# Fitting a minibinder to a SnoaL-like protein

Let's start with the surface our binder covers on a SnoaL-like protein from Actinomycetospora. It takes in a charged helical stretch, a loop and strand bearing hydrophobic side chains, and a further loop with a tyrosine and a glutamate.

Here is the target: MSGTTSAELEATVRGYMDACTSGDADAVAAHLAGNARHFFPPDMYDGPWVGARVIAQRWATAVRERGSSWTVDAIVVDEPRRQAVCEWTHHKGSLGVILRGAEWYEFDDDGLITEIRAYYASPQASGYERLELGGFEYAERGYPYP

And here is the starting 68-residue minibinder: SVEERFDFVMDVLASPDSDLTKEDIRLFIGVLKSDLRAAIRSGETGEEADAYKASLVEMIAELEKLLQ

Here is the predicted structure of the unmutated complex.
């Protein structure tokens, strides 16, 4: 019998992001398959990150060094394919920086995350403190806004 | 405060194990430039206002050296 429903996969993504925000590497790792992989745009964070412990430690470091916190602003789950996509906001609170993006998740049969593919809003707008969509009305749409 | 944030960033960067990237530095410079523009557009004058703007200019210059 399938052990993972759409609601359970969504809860895993939200739990993972909450764990990242908590700075608790053990909590982060609990959401990941042991061999999980996290992909980034080229040259970002010396990615890809391979292994649940590596991913967990790198995000715990982000909380410590950047004051990082994340929100899941929107999410779509495709249960038959064991995939999810969320839209996120990453506050680097200690720097006063906001980043927006989306990421794909893949899950194993037990509902643990096996792969994360992160896509960042990446305008060539120099001098801005945020990497955001141009002309998008974040506040009116209920997204976190500083 | 902006000074506290700058000091925090510089303290982290002083560690040989720092995970901060050049992109983190660029984005932080963006925050400081936005603060400086706001201070200039406010039109506030006086010793405190001038010192604040001068400190932002110095912080930006220091961070820009790290990108060279």
């Amino acid at each position: 019998m399938s052990g993972t429903t759409s609601a359970e996969l969504e809860a895993t993504v939200r739990g993972y992001m909450d764990a990242c925000t908590s700075g608790d590497a053990d909590a982060v790792a609990a959401h990941l398959a042991g061999n999980a992989r996290h992909f980034f745009p080229p040259d970002m964070y010396d990615g890809p990150w391979v292994g649940a412990r590596v991913i967990a430690q790198r995000w715990a470091t982000a909380v410590r060094e950047r004051g990082s916190s994340w929100t899941v602003d929107a999410i779509v789950v495709d249960e038959p394919r064991r995939q999810a996509v969320c839209e996120w906001t990453h506050h680097k609170g200690s720097l006063g920086v906001i980043l927006r993006g989306a990421e794909w998740y893949e899950f194993d049969d037990d509902g643990l995350i096996t792969e994360i593919r992160a896509y960042y809003a990446s305008p060539q707008a120099s001098g801005y403190e945020r990497l955001e969509l141009g002309g998008f009305e974040y506040a009116e749409r209920g997204y976190p806004y500083p | 405060s902006v000074e506290e944030r700058f000091d925090f960033v510089m303290d982290v960067l002083a560690s040989p194990d720092s995970d901060l990237t050049k992109e983190d530095i660029r984005l932080f410079i963006g925050v400081l430039k936005s603060d400086l523009r706001a201070a200039i557009r406010s039109g506030e004058t006086g010793e405190e206002a001038d010192a604040y703007k001068a400190s932002l200019v110095e912080m930006i210059a220091e961070l820009e050296k790290l990108l060279q």

Every structure and effect we discuss is computed rather than measured. Each mutant is made from, and compared with, the best design so far, our working design.

## S to N at position 18, D to I at 19, V to P at 31

For binding, this trio is predicted to be highly detrimental. The binder's loop residue D19 forms a salt bridge with target R58, which isoleucine cannot do. Proline may also distort helix 2 where V31 meets target E129. The mutant has no reliable pose, so both explanations are inferences.

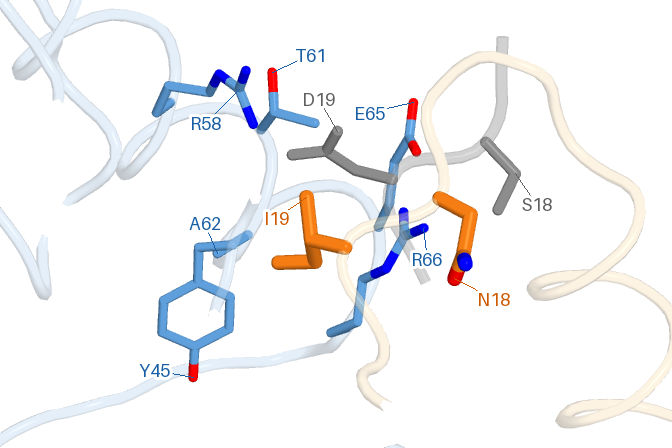
D to I at 19 and S to N at 18, old side chains gray and new orange, with target residues including R58 and E65 in blue. The close-ups each come from a single predicted structure, whose polar contacts are dashed; the discussion ignores those that don't recur across predictions.

## R to S at position 5

This mutation is predicted to leave us a far poorer binder. R5, in helix 1, lies along target S94, L95 and G96 and hydrogen-bonds to the S94 backbone. Serine is probably too short to cover that stretch.

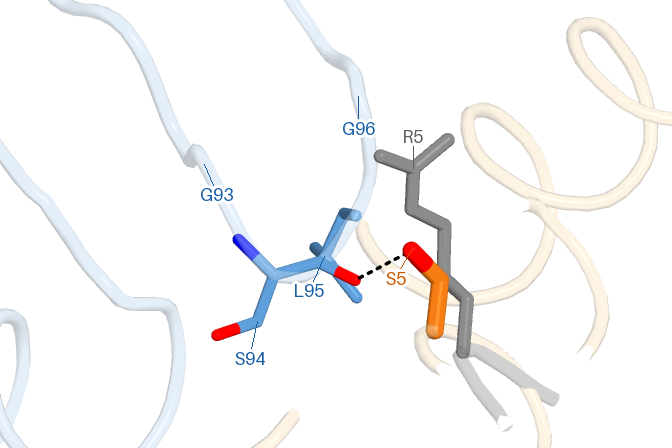
R to S at 5, beside target G93 through G96.

## R to I at position 5, D to L at 19, D to I at 24

We expect this mutant to engage far less tightly. Besides changing R5 and D19, it removes the helix 2 acid that pairs with target R66 and K92. Hydrophobic replacements presumably leave those charges without a partner.

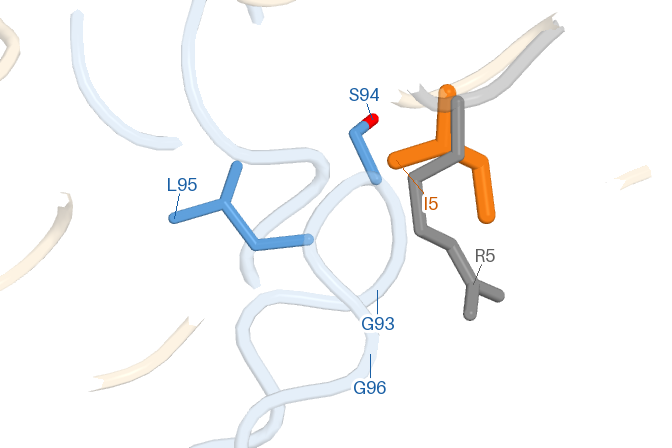
R to I at 5, overlaid on the earlier pose near target S94 and L95.

## D to E at position 11, D to I at 19

Computationally, this mutant binds very unfavorably compared with the working design. Binder D11 has no steady target contact, so suspicion falls on losing the salt bridge from D19 to target R58, though that mutation isn't tested alone.

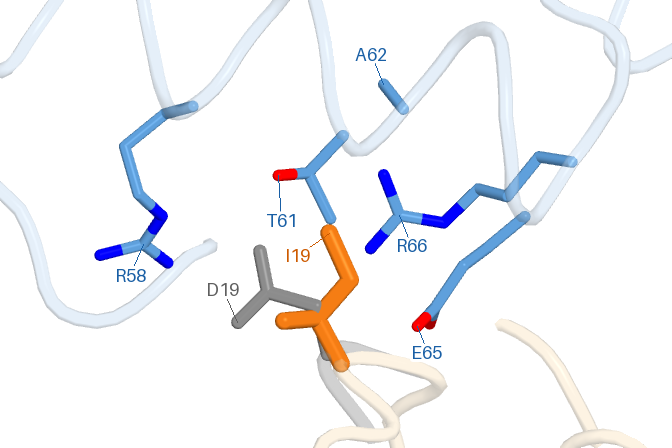
D to I at 19, with target R58, T61 and R66.

## L to A at position 20, L to V at 27, V to A at 31

These mutations render the modelled binder much less potent. L20 rests on target R66, L27 on V97 and L131, and V31 on E129. Shortening them all plausibly leaves gaps, and we stay with the starting design.

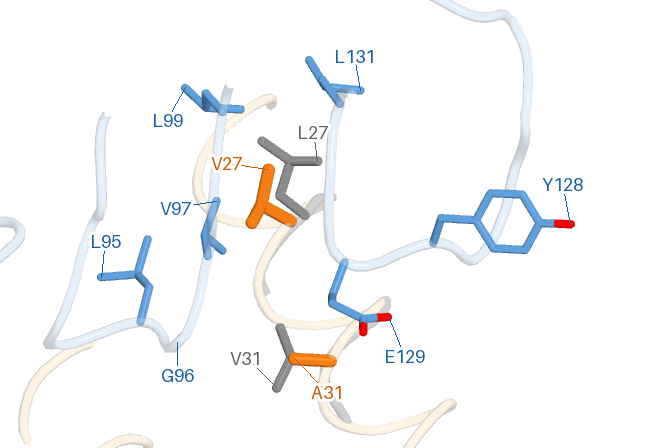
L to V at 27 and V to A at 31, overlaid on the earlier pose near target V97, E129 and L131.

## L to M at position 27

With this mutation, predicted affinity increases. Methionine keeps leucine's contacts with target V97 and L131 and also reaches L99, while binder V31 picks up target G96. A longer, flexible chain seems to fit this hydrophobic patch better. We carry M27 forward.

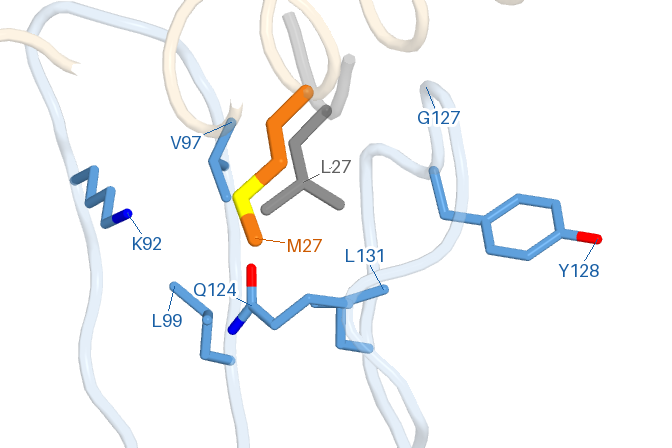
L to M at 27, with target V97, L99 and L131.

## V to E at position 12, S to A at 18, L to K at 20

As far as binding goes, the prediction is strongly detrimental. Binder V12 sits against target E65, and L20 against target R66. Notice that each replacement there puts like charges together, so repulsion is a reasonable guess.

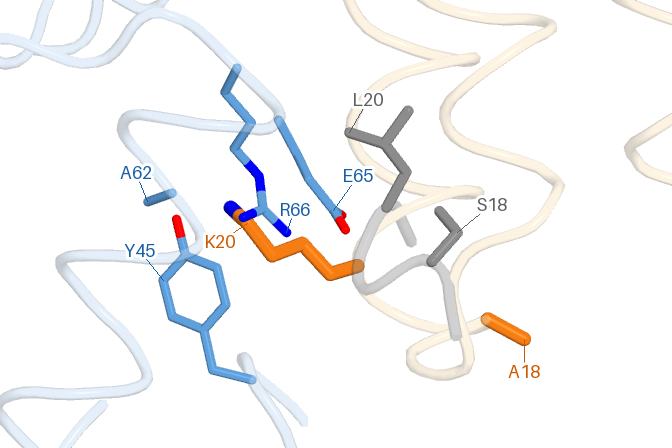
L to K at 20 and S to A at 18, overlaid on the earlier pose near target E65 and R66.

## F to H at position 8, E to K at 58

Against the working design, this pair is predicted to give a better binder. In helix 1, F8 leans on target E65 and S94. Histidine keeps the S94 contact and hydrogen-bonds to the E65 backbone, although binder R5 loses its bonds to the target backbone at G93 and S94. Binder position 58, in helix 3, has no steady contact before or after, making H8 the likelier, but unproven, cause. We keep both.

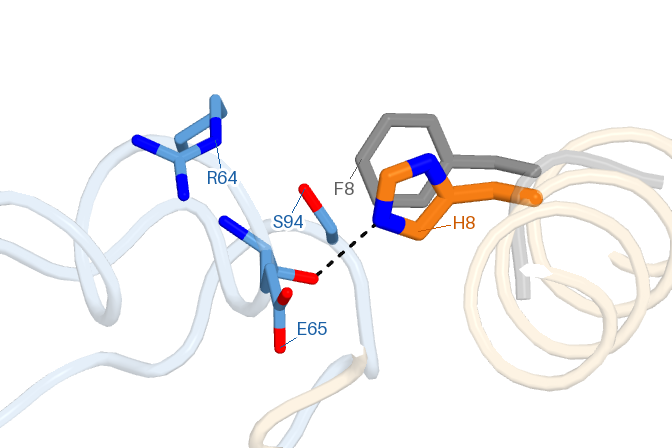
F to H at 8, with target R64, E65 and S94.

## R to T at position 5, S to N at 18

This mutant is modelled as holding the target far less tightly. Binder S18 only grazes target E65, but R5 still lies against target S94 and L95. Its length may matter even without those hydrogen bonds.

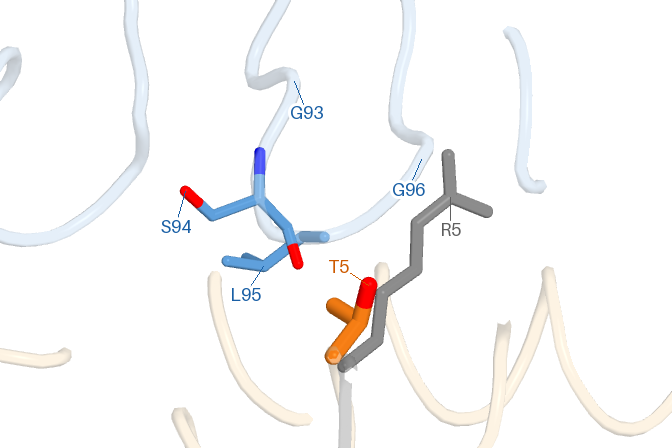
R to T at 5, overlaid on the earlier pose near target S94 and L95.

## R to E at position 5, V to D at 12, G to Q at 30

Computed binding compares very unfavorably with the working design. We lose R5, set an acid beside target E65, and add bulk where binder G30 skims target G127 and E129. Any of these could contribute.

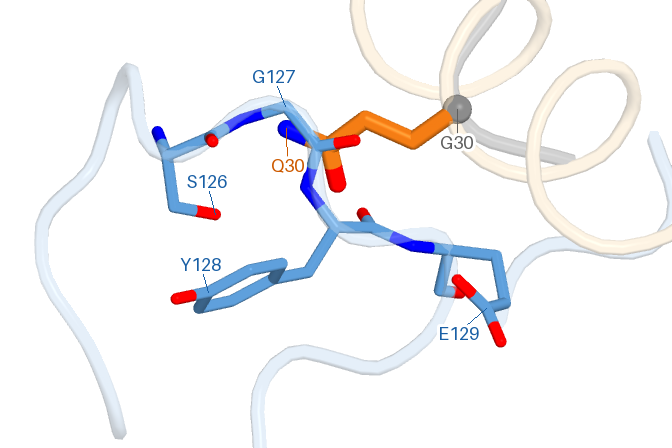
G to Q at 30, overlaid on the earlier pose near target G127 and E129.

## S to N at position 15, D to E at 19, K to A at 65

Together these are predicted to make the binder more potent. E19 preserves aspartate's salt bridge to target R58, its contact with T61 and its backbone hydrogen bonds to E65 and R66. It also now nestles against R58, plausibly thanks to the extra methylene. Binder positions 15 and 65 have no steady target contact either way, though we can't exclude a contribution. All three join the working design.

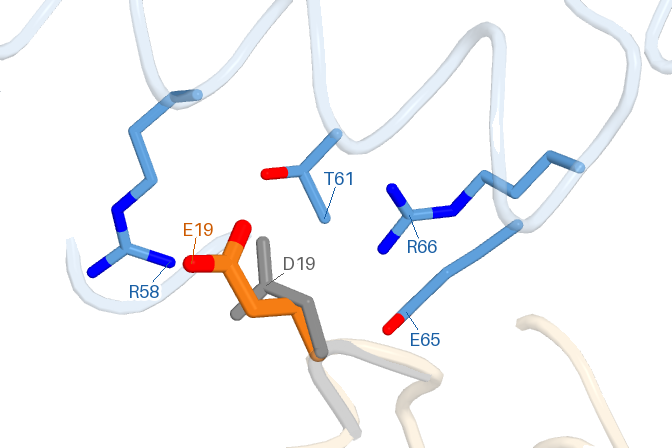
D to E at 19, with target R58, T61, E65 and R66.

## D to W at position 24, M to R at 27

As a result of this pair, predicted affinity falls sharply. Tryptophan cannot replace D24's salt bridges to target R66 and K92, and arginine would bring charge into the hydrophobic patch that M27 occupies.

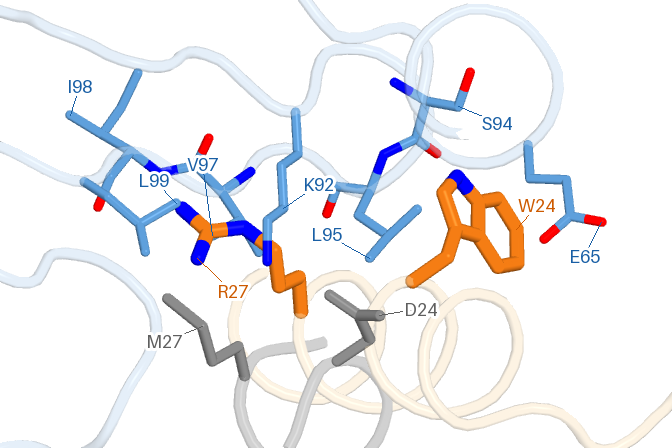
M to R at 27 and D to W at 24, overlaid on the earlier pose near target K92, L95 and V97.

## M to W at position 27, F to N at 28, S to A at 34

For target binding, we expect these to be severely detrimental. Tryptophan may be too bulky for M27's place, and asparagine is an unlikely substitute for F28 against target L95. Binder S34, which touches target E129, loses its hydroxyl too.

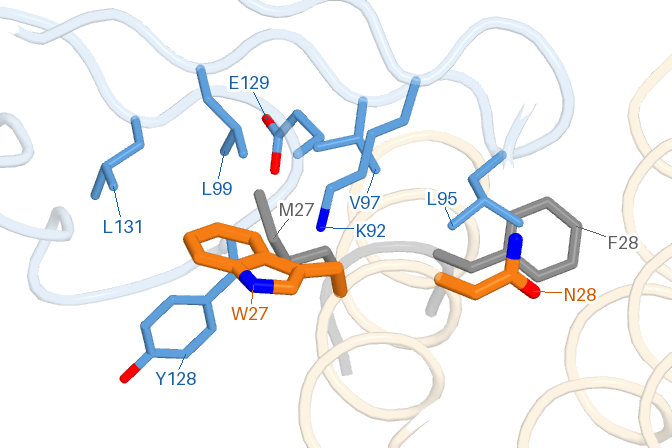
M to W at 27 and F to N at 28, with target L95, V97 and L99.

## D to E at position 24, F to M at 28

This pair is predicted to leave a much poorer binder. Position 24 stays acidic and 28 hydrophobic, yet no dependable pose emerges to show us why. Perhaps the fit around target R66, K92 and L95 requires particular lengths and shapes.

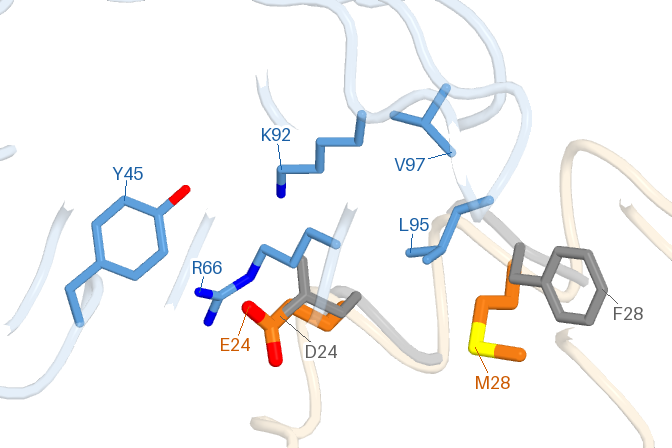
D to E at 24 and F to M at 28, overlaid on the earlier pose near target R66, K92 and L95.

## V to K at position 12, M to N at 27

This mutant's predicted grip is far looser than the working design's. K12 gains a salt bridge to target E65, N27 a hydrogen bond to K92, and E19 a salt bridge to R64. But position 27 loses target L99, Y128 and L131, and binder H8 loses its bond to the E65 backbone. New polar contacts apparently don't repay such losses.

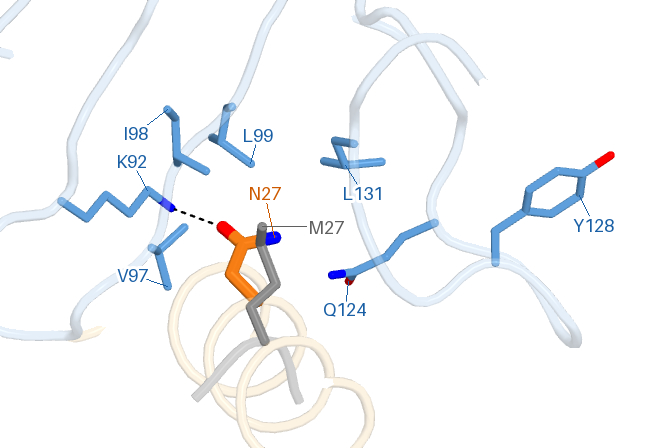
M to N at 27, with target K92, V97, L99 and Y128.

## E to D at position 19, M to L at 27

Computationally, this double reversion binds less favorably. D19 retains the salt bridge but no longer lies against target R58, while L27 keeps target V97 and L131 but gives up L99 and Y128. This suggests that reach matters at one or both positions.

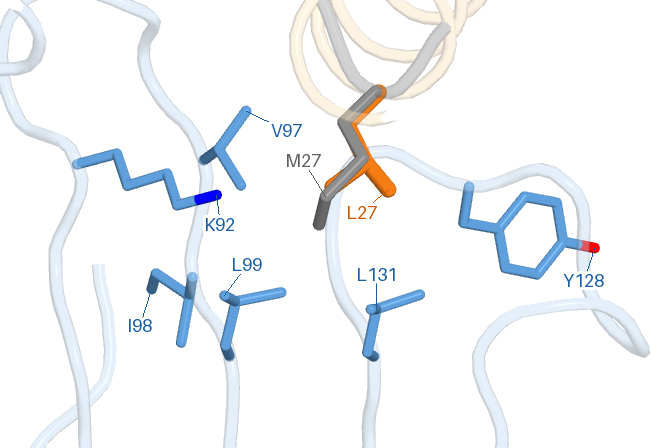
M to L at 27, with target V97, L99, Y128 and L131.

## F to G at position 28

This mutation renders the binder far less potent in the prediction. Glycine removes the ring that covers target L95 and may also loosen helix 2.

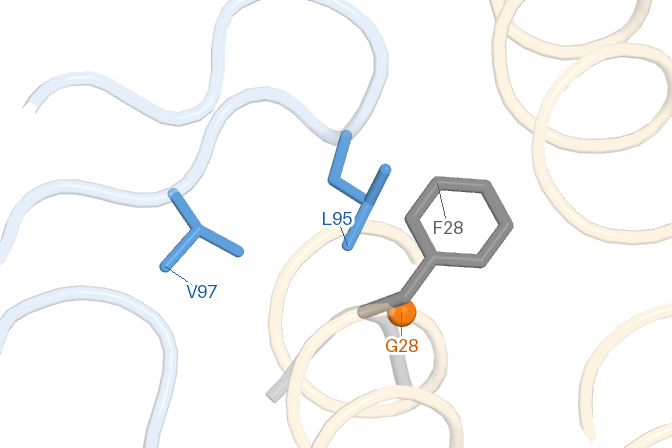
F to G at 28, overlaid on the earlier pose near target L95 and V97.

## H to Y at position 8

With tyrosine, computed affinity decreases. Y8 keeps histidine's contacts and adds a hydrogen bond to the backbone of target R64, while binder R5 regains its bond to target S94. The contacts don't explain the decline.

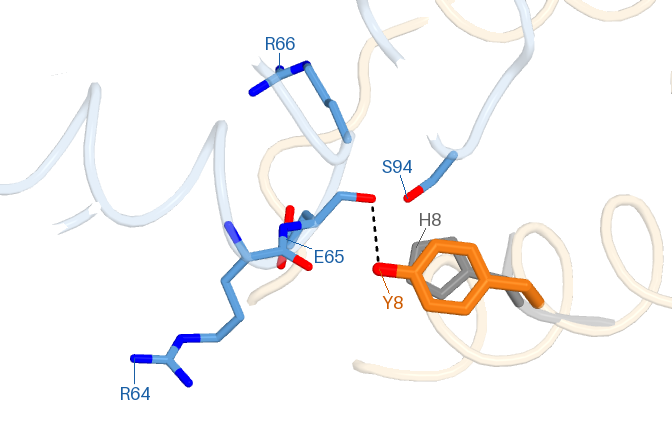
H to Y at 8, with target R64, E65 and S94.

## E to K at position 23, F to H at 28, R to N at 37

Where binding is concerned, this set is predicted to be very detrimental. Binder E23 only brushes target Y128. Likelier causes are a more polar ring against target L95 and the loss of R37's salt bridge to target E129.

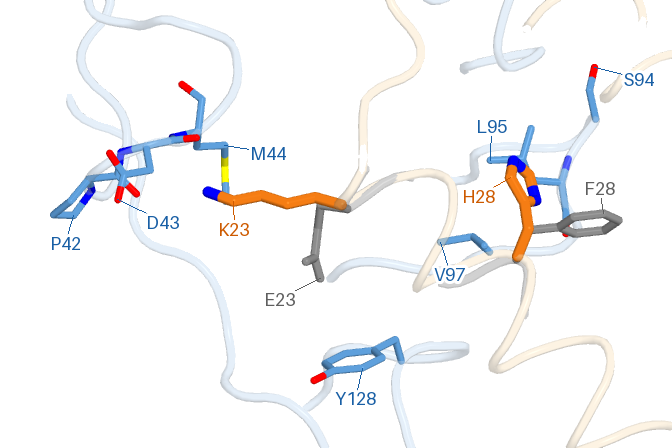
E to K at 23 and F to H at 28, overlaid on the earlier pose near target M44, L95 and Y128.

## What this target wants

Our best design carries H8, N15, E19, M27, K58 and A65. Its interface is confidently modelled, and it is predicted to bind far better than the start.

Here is its sequence: SVEERFDHVMDVLANPDSELTKEDIRMFIGVLKSDLRAAIRSGETGEEADAYKASLVKMIAELEALLQ

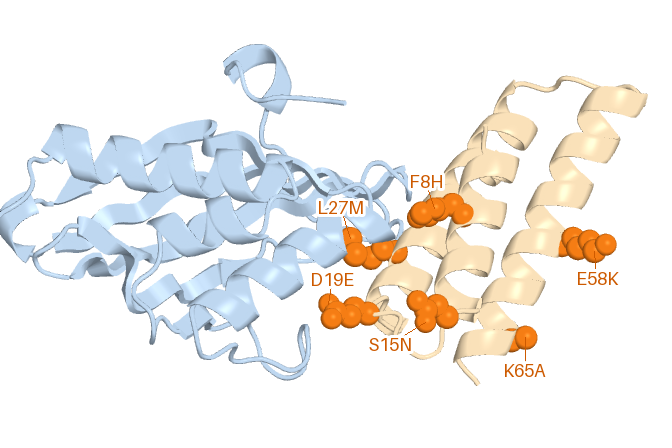
The final complex, target pale blue and binder pale orange, with side chains changed from the start as orange spheres.

So what do the predictions favor? They favor acids facing the target's basic residues: glutamate at binder position 19 for R58, and aspartate at 24 for R66 and K92. In helix 2, they also favor flexible methionine at 27 against target V97, L99, Y128 and L131, and phenylalanine at 28 over L95. In helix 1, they favor arginine at 5 along the target's S94 loop, and histidine at 8 by the E65 backbone.

Binder V12, L20, V31 and R37 look worth keeping, though they change only alongside other residues. The predictions argue against shortening 5 or 28, swapping the interface acids for hydrophobic residues, pairing like charges, and putting polar or very bulky side chains at 27. And an extra hydrogen bond or salt bridge, we have seen, is no guarantee of tighter predicted binding.